Student: The target is ferrous iron transport protein A from Candidatus Methanomassiliicoccus intestinalis, or one domain of it: MGDTMLLSMAESGENVEIKRISGKDETRRHLAGMGFIEGQRVTVISELAGGLILEIRGARIAIDRGMANRIVCE

The starting binder is an antibody Fv: VH: QVQLQESGPGLVKPSETLSLTCAVSGYSMNPDDFWGWIRQPPGKGLEWIGSIFGLVRTKYNPSLKSRVTISVDTSKNQFSLKLSSVTAADTAVYYCAGGSLDDRTFLNWGQGTLVTVSS VL: QSVLTQPPSVSAAPGQKVTISCSGSSSNIGNNPVSWYQQLPGTAPKRLIYDDDERLSGIPDRFSGSKSGTSATLGITGLQTGDEADYYCGTLDNNKETVFGGGTKLEIK

Folding the sequences together gives this model.
């Protein structure tokens, strides 16, 4: 129960559940369009120099650290 | 209304450990928040020391990382700072602060406490 | 040296306006929301602006924030003697570290 975090804090191999997206409407809609919605599970595959490679809904997606910082998960 | 209050010794000898506690009142600490410590040497700017996210994940200023520990005691609604091996350069006003993971910057600040490192 | 660059001081007369700049990089201001803090003499910092341009409840609309690229700006209009303070920009960077500007002293003359 005490493990709420930003997606950017998750380590390779962690599977986390999206709680919410922070930020302005355009940013939230953009991330929601990529599948980052409340209740969605995401697995961190690896870290890149500027972001993360994730698996979400069976697809692999690269996301920068600034966007990962907008995603609250647990 | 959320209130934060620092406590601890105002004078610490060189090479010893600076130890401060922040008591949080009017609000129960929970995983949606982050808590942290910031210091300000007299007449100078703000320097972030470290934060704890979701009550468990810590991140520290790289220049201080080897000497810093931040911990939480949820049963007392408090969090703490330990800074080891202090020198005169660690003399500063120390603030505790908190915020929401949504906002990612500190909202509520304590009043600050001066800690002097001196023989 | 601070990660975010602010002018050391600005000054203006009562009733005038000032802007305070905050310059950073893509890894901080460019990708992350900026907040602004007021520190009145002898007090703790007080957050005025968050999420680049959102005023905290109770903050007058003569305080405004904006961001373009890797630079953020705090604007203060209708200056009052009580606005004399140090002002800091801050953000959480891409590496989850909090960074502050060096601070700007606002003098009201």

Where is the site?

Tutor: It includes a hydrophobic patch of M5, L6, M9 and V72, acidic D3 and E14, and basic K19, R20, K24, R65 and R70. Target residues have no prefix, H: and L: mark the binder's heavy and light chains, and numbering is sequential along each chain. All structures and binding effects here are computed rather than measured.

Student: H:V56 in CDR-H2 rests against D3. Does the H:V56R candidate hold the target more tightly?

Tutor: Seemingly not; its predicted grip stays similar. Arginine adds a salt bridge to D3, but neighbouring H:R57 loses contact with M9, which may cancel the benefit. The start remains the running best.

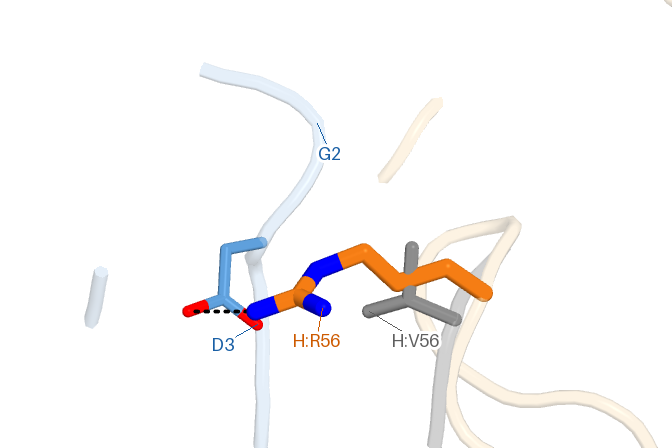
H:V56R beside G2 and D3, with the old side chain gray, the new one orange and target residues blue. The close-ups each come from a single predicted structure, whose polar contacts are dashed; the description keeps to bonds found in a majority of the models.

Student: H:R57 forms salt bridges with D3 and E14 and lies against M5 and M9. Does H:R57K give better affinity than the running best?

Tutor: No, poorer predicted affinity, and the complex cannot be placed reliably. Lysine keeps the charge, so arginine's reach and broad guanidinium group may be needed to engage both acids.

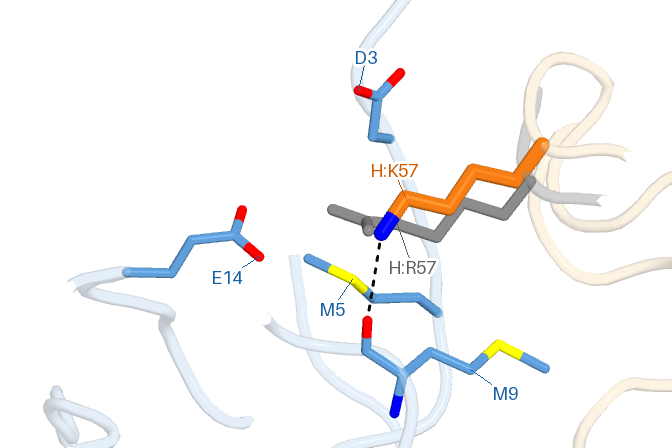
H:R57K with target D3, M5, M9 and E14.

Student: Estimate whether H:V56K with H:R57L, changing both of those D3 partners, improves, impairs or maintains binding.

Tutor: It likely impairs binding. No dependable pose emerges, and the edits aren't separated, but leucine cannot form arginine's salt bridges, and a lysine next door may be no substitute.

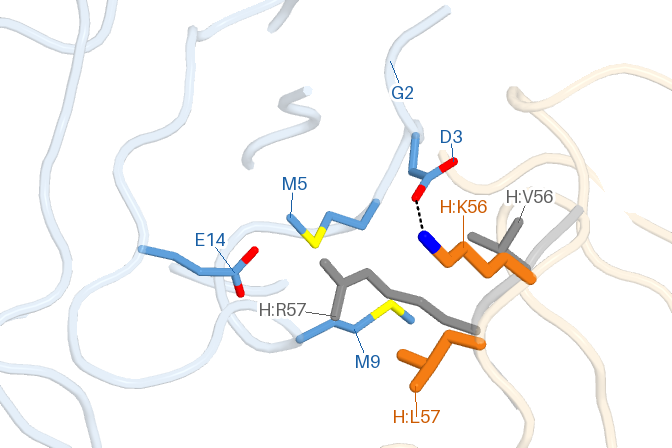
H:V56K and H:R57L with target D3, M5, M9 and E14.

Student: H:G54, also in CDR-H2, only grazes G2, D3 and T4. Does H:G54R reduce affinity?

Tutor: Yes, it is predicted to. The pose is uncertain, so I can only infer that a large side chain crowds the target or that the loop needs glycine's flexibility.

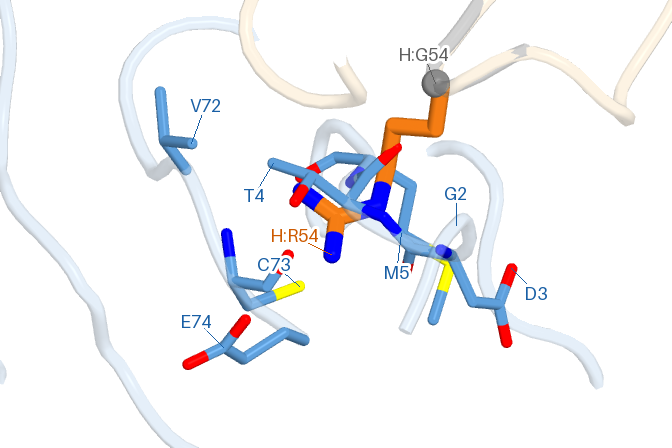
H:G54R laid onto the earlier design's pose, with target residues including D3, T4, V72 and E74.

Student: Returning to the valine against D3, does H:V56L make the binder stick better?

Tutor: No, predicted binding stays roughly where it was. Leucine still meets D3, while H:R104 loses contact with L6. Position 56 seems tolerant, and the start is still the running best.

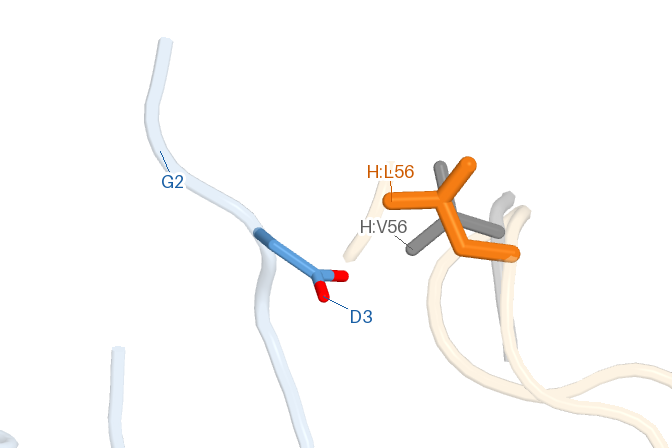
H:V56L beside target G2 and D3.

Student: L:K96 in CDR-L3 touches S8 and M9 and hydrogen-bonds to the S8 backbone. Any binding penalty from L:K96F?

Tutor: None; it's a large predicted bonus, making this the running best. Phenylalanine gives up the hydrogen bond but covers L6 as well as S8 and M9. An aromatic ring probably suits this greasy patch better than a charge that is costly to bury. The gain comes even though H:P31 loses G2 and T4, and H:R57 loses M9.

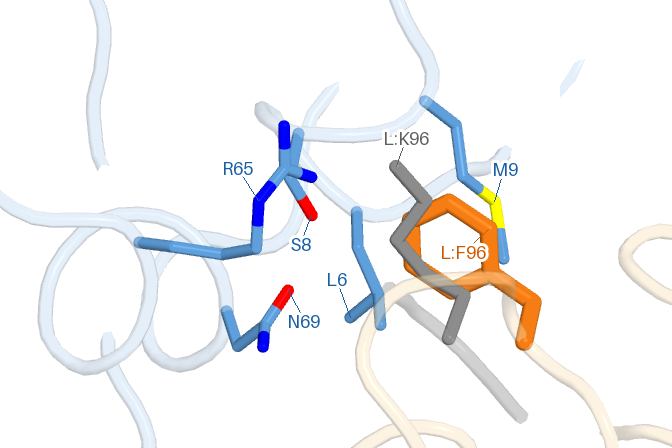
L:K96F with target L6, S8, M9, R65 and N69.

Student: H:D102 in CDR-H3 sits against R20 and S22, forming a salt bridge with R20. Does the H:D102E candidate hold on more tightly?

Tutor: Seemingly not; its modelled grip loosens. Glutamate keeps the bridge and the S22 contact but no longer nestles against R20. Elsewhere, L:F96 loses L6 and H:P31 regains G2. The extra methylene may spoil a close fit.

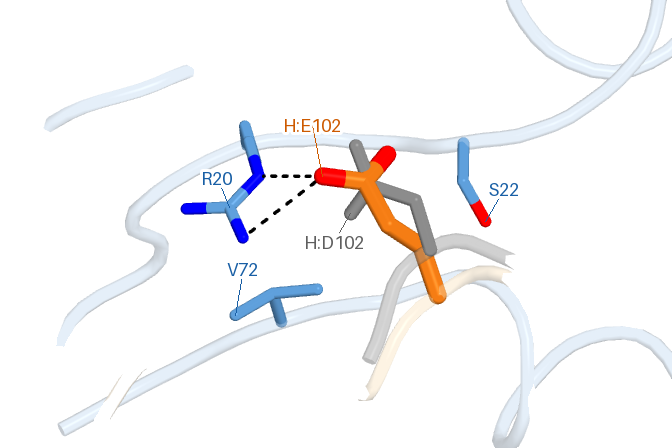
H:D102E with target R20, S22 and V72.

Student: H:G54 now brushes D3 and T4, and L:N94 in CDR-L3 leans on R65. Does H:G54Q with L:N94Q give better affinity than the running best?

Tutor: No, far poorer predicted affinity, with no trustworthy pose to inspect. I suspect the loss of glycine, since arginine there also hurts, but L:N94Q may contribute.

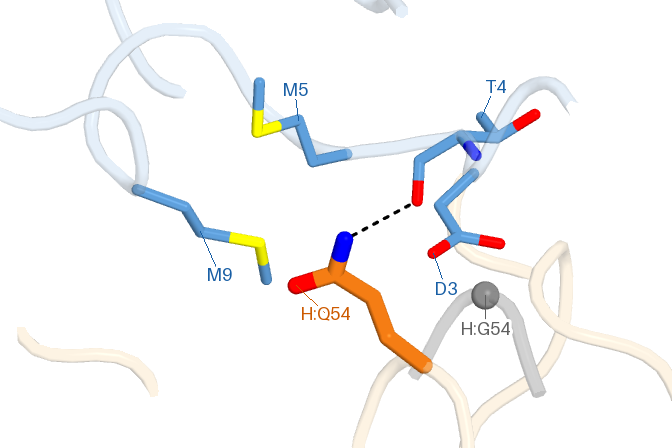
H:G54Q with target D3, T4, M5 and M9.

Student: Take that asparagine against R65 alone. Would you expect L:N94E to improve, impair or maintain binding?

Tutor: It likely maintains it, so the running best stands. Glutamate hardly reaches R65, suggesting that an opposite charge needs suitable geometry to help. A backbone hydrogen bond between H:D102 and S22 appears, as does contact between L:N31 and G66, without evident net benefit.

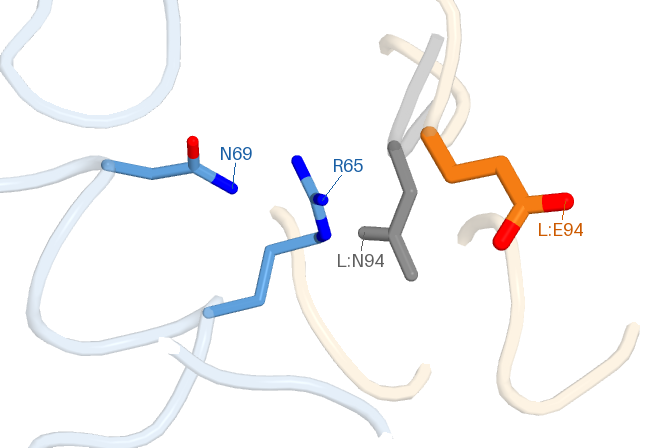
L:N94E with target R65 and N69.

Student: In CDR-H1, H:P31 touches M1, while H:D32 forms salt bridges with K19 and R20 and presses against R20. Does H:P31V with H:D32E reduce affinity?

Tutor: Yes, predicted affinity falls sharply. Valine meets T4 instead, and glutamate keeps both bridges but loses the close packing with R20. H:D102 also loses its packing against S22. Removing proline's rigidity or lengthening the acid could disturb the loop, but these modest contact changes don't explain so large a drop.

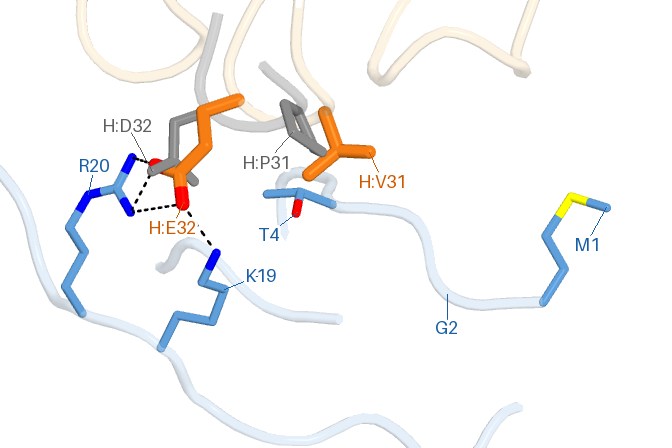
H:P31V and H:D32E with target M1, T4, K19 and R20.

Student: H:K59 in CDR-H2 has no lasting target contact, and H:L101 in CDR-H3 currently touches T4 and M5. Does H:K59Y with H:L101I make the binder stick better?

Tutor: Yes, it improves predicted binding, and both edits join L:K96F in the running best. Tyrosine reaches M9, while isoleucine contacts T4, M5, L6 and V72. Fuller coverage of the hydrophobic patch is a plausible reason, though neither edit can be credited alone.

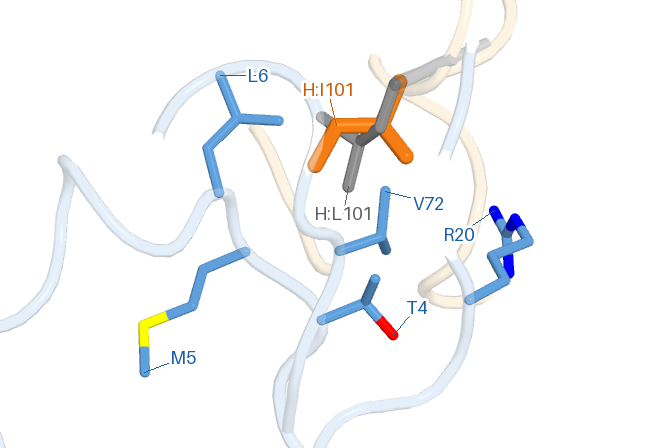
H:L101I with target T4, M5, L6, R20 and V72.

Student: H:F53 in CDR-H2 also lies against M9. Any binding penalty from H:F53Q?

Tutor: Yes, a predicted penalty. Glutamine still touches M9 and adds a hydrogen bond to the T4 backbone, but L:F96 loses L6. The polar bond probably cannot repay the loss of an aromatic face beside methionine.

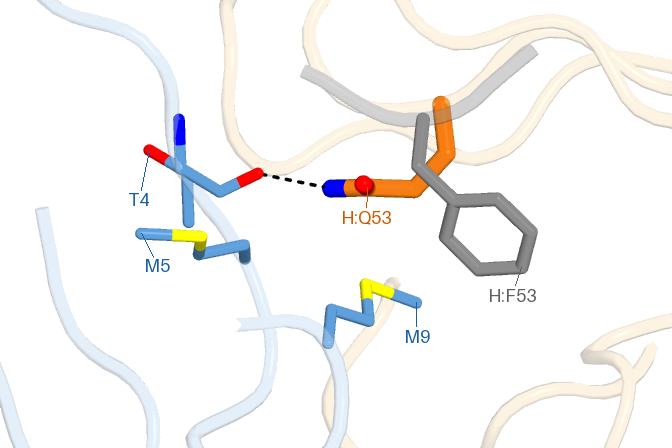
H:F53Q with target T4, M5 and M9.

Student: H:D102 pairs with R20 and touches S22, while L:D53 in CDR-L2 pairs with K24. Does the candidate with H:D102N and L:D53S hold on more tightly?

Tutor: Seemingly not; its predicted grip loosens greatly. Asparagine touches R20 with a hydrogen bond in place of the salt bridge, and serine makes no stable contact. The bridge from L:D51 to R70 also goes, and N69 loses contacts with H:R104 and L:N31 while gaining one with L:N94. Removing two acids facing basic residues is the likely cost, though their shares are unknown.

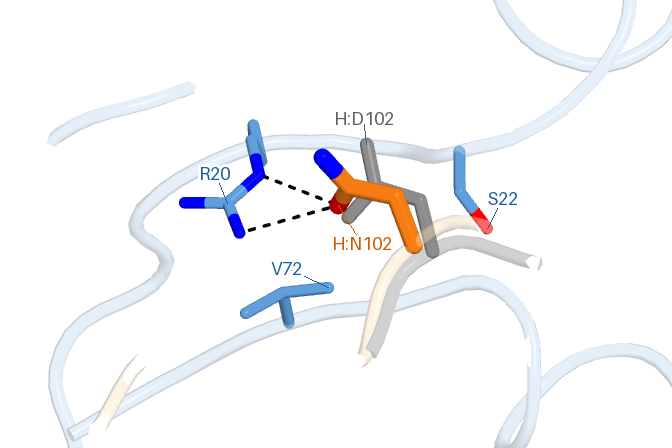
H:D102N with target R20, S22 and V72.

Student: H:I101 contacts T4, M5, L6 and V72, and L:F96 covers L6, S8 and M9. Does H:I101Y with L:F96L give better affinity than the running best?

Tutor: No, poorer computed affinity. Tyrosine keeps isoleucine's partners and hydrogen-bonds to the T4 backbone, but leucine retains only M9. H:R57 regains M9, while packing is lost between H:V56 and D3, H:D102 and S22, and H:R104 and L6. Leucine may cover too little, tyrosine may displace its neighbours, or both.

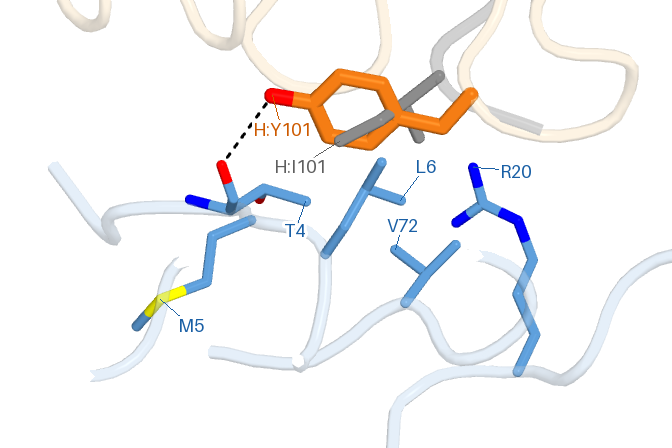
H:I101Y with target T4, M5, L6, R20 and V72.

Student: L:D51 in CDR-L2 forms salt bridges with K24 and R70, plus a backbone hydrogen bond with K24. L:N94 rests on R65, also with a backbone hydrogen bond. Estimate whether L:D51E with L:N94D improves, impairs or maintains binding.

Tutor: It likely improves binding, and this becomes the running best. L:E51 keeps only the R70 bridge, whereas L:D94 retains its R65 contacts and adds a salt bridge. L:N31 gains a hydrogen bond to the G66 backbone. Aspartate may supply charge while preserving asparagine's fit, which glutamate at 94 apparently doesn't, but either edit could drive the gain.

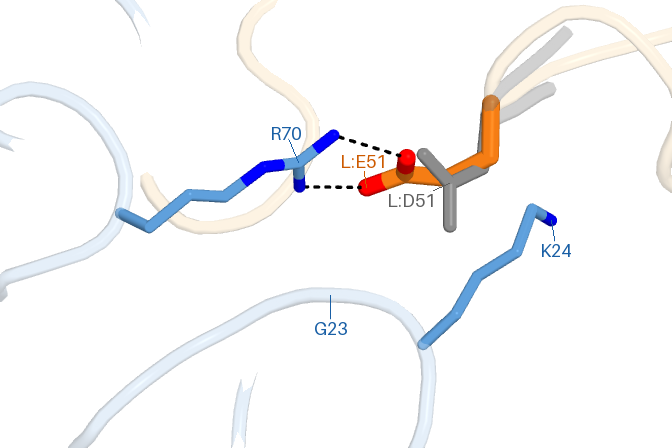
L:D51E with target G23, K24 and R70.

Student: Which design is best overall?

Tutor: That candidate, carrying H:K59Y, H:L101I, L:D51E, L:N94D and L:K96F. It has a confidently modelled interface and is predicted to bind far better than the start: VH: QVQLQESGPGLVKPSETLSLTCAVSGYSMNPDDFWGWIRQPPGKGLEWIGSIFGLVRTYYNPSLKSRVTISVDTSKNQFSLKLSSVTAADTAVYYCAGGSIDDRTFLNWGQGTLVTVSS VL: QSVLTQPPSVSAAPGQKVTISCSGSSSNIGNNPVSWYQQLPGTAPKRLIYEDDERLSGIPDRFSGSKSGTSATLGITGLQTGDEADYYCGTLDDNFETVFGGGTKLEIK

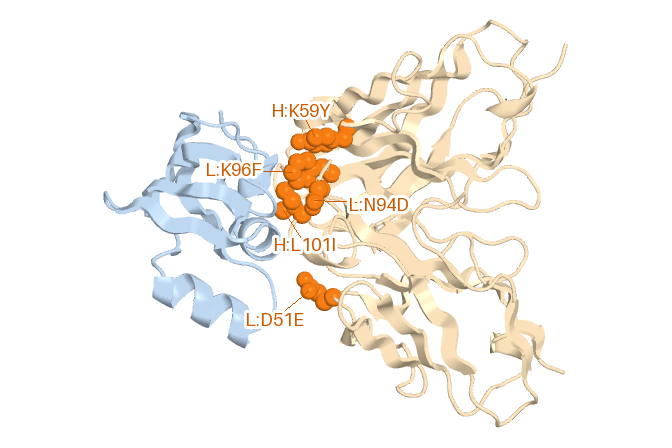
The final complex, with the target pale blue, the binder pale orange and side chains that differ from the start as orange spheres.

Student: What does this target want from a binder?

Tutor: The predictions favor hydrophobic cover over M5, L6, M9 and V72. Phenylalanine at L:96 has the clearest support, followed by keeping H:F53. H:I101 and H:Y59 help as a pair, although the tyrosine's M9 contact doesn't persist in the final model.

Around that patch, they favor complementary charges of suitable length: H:R57 for D3 and E14, H:D32 for K19 and R20, and H:D102 for R20. On the light chain, L:D53 and L:E54 meet K24, L:E51 meets R70 and L:D94 meets R65. Among these charges, only H:R57 and H:D102 are supported by single edits.

H:V56 tolerates arginine or leucine without gain. The predictions argue against putting bulky residues in place of H:G54, neutralizing or lengthening the aspartate at H:102, and trading aromatic packing for a hydrogen bond.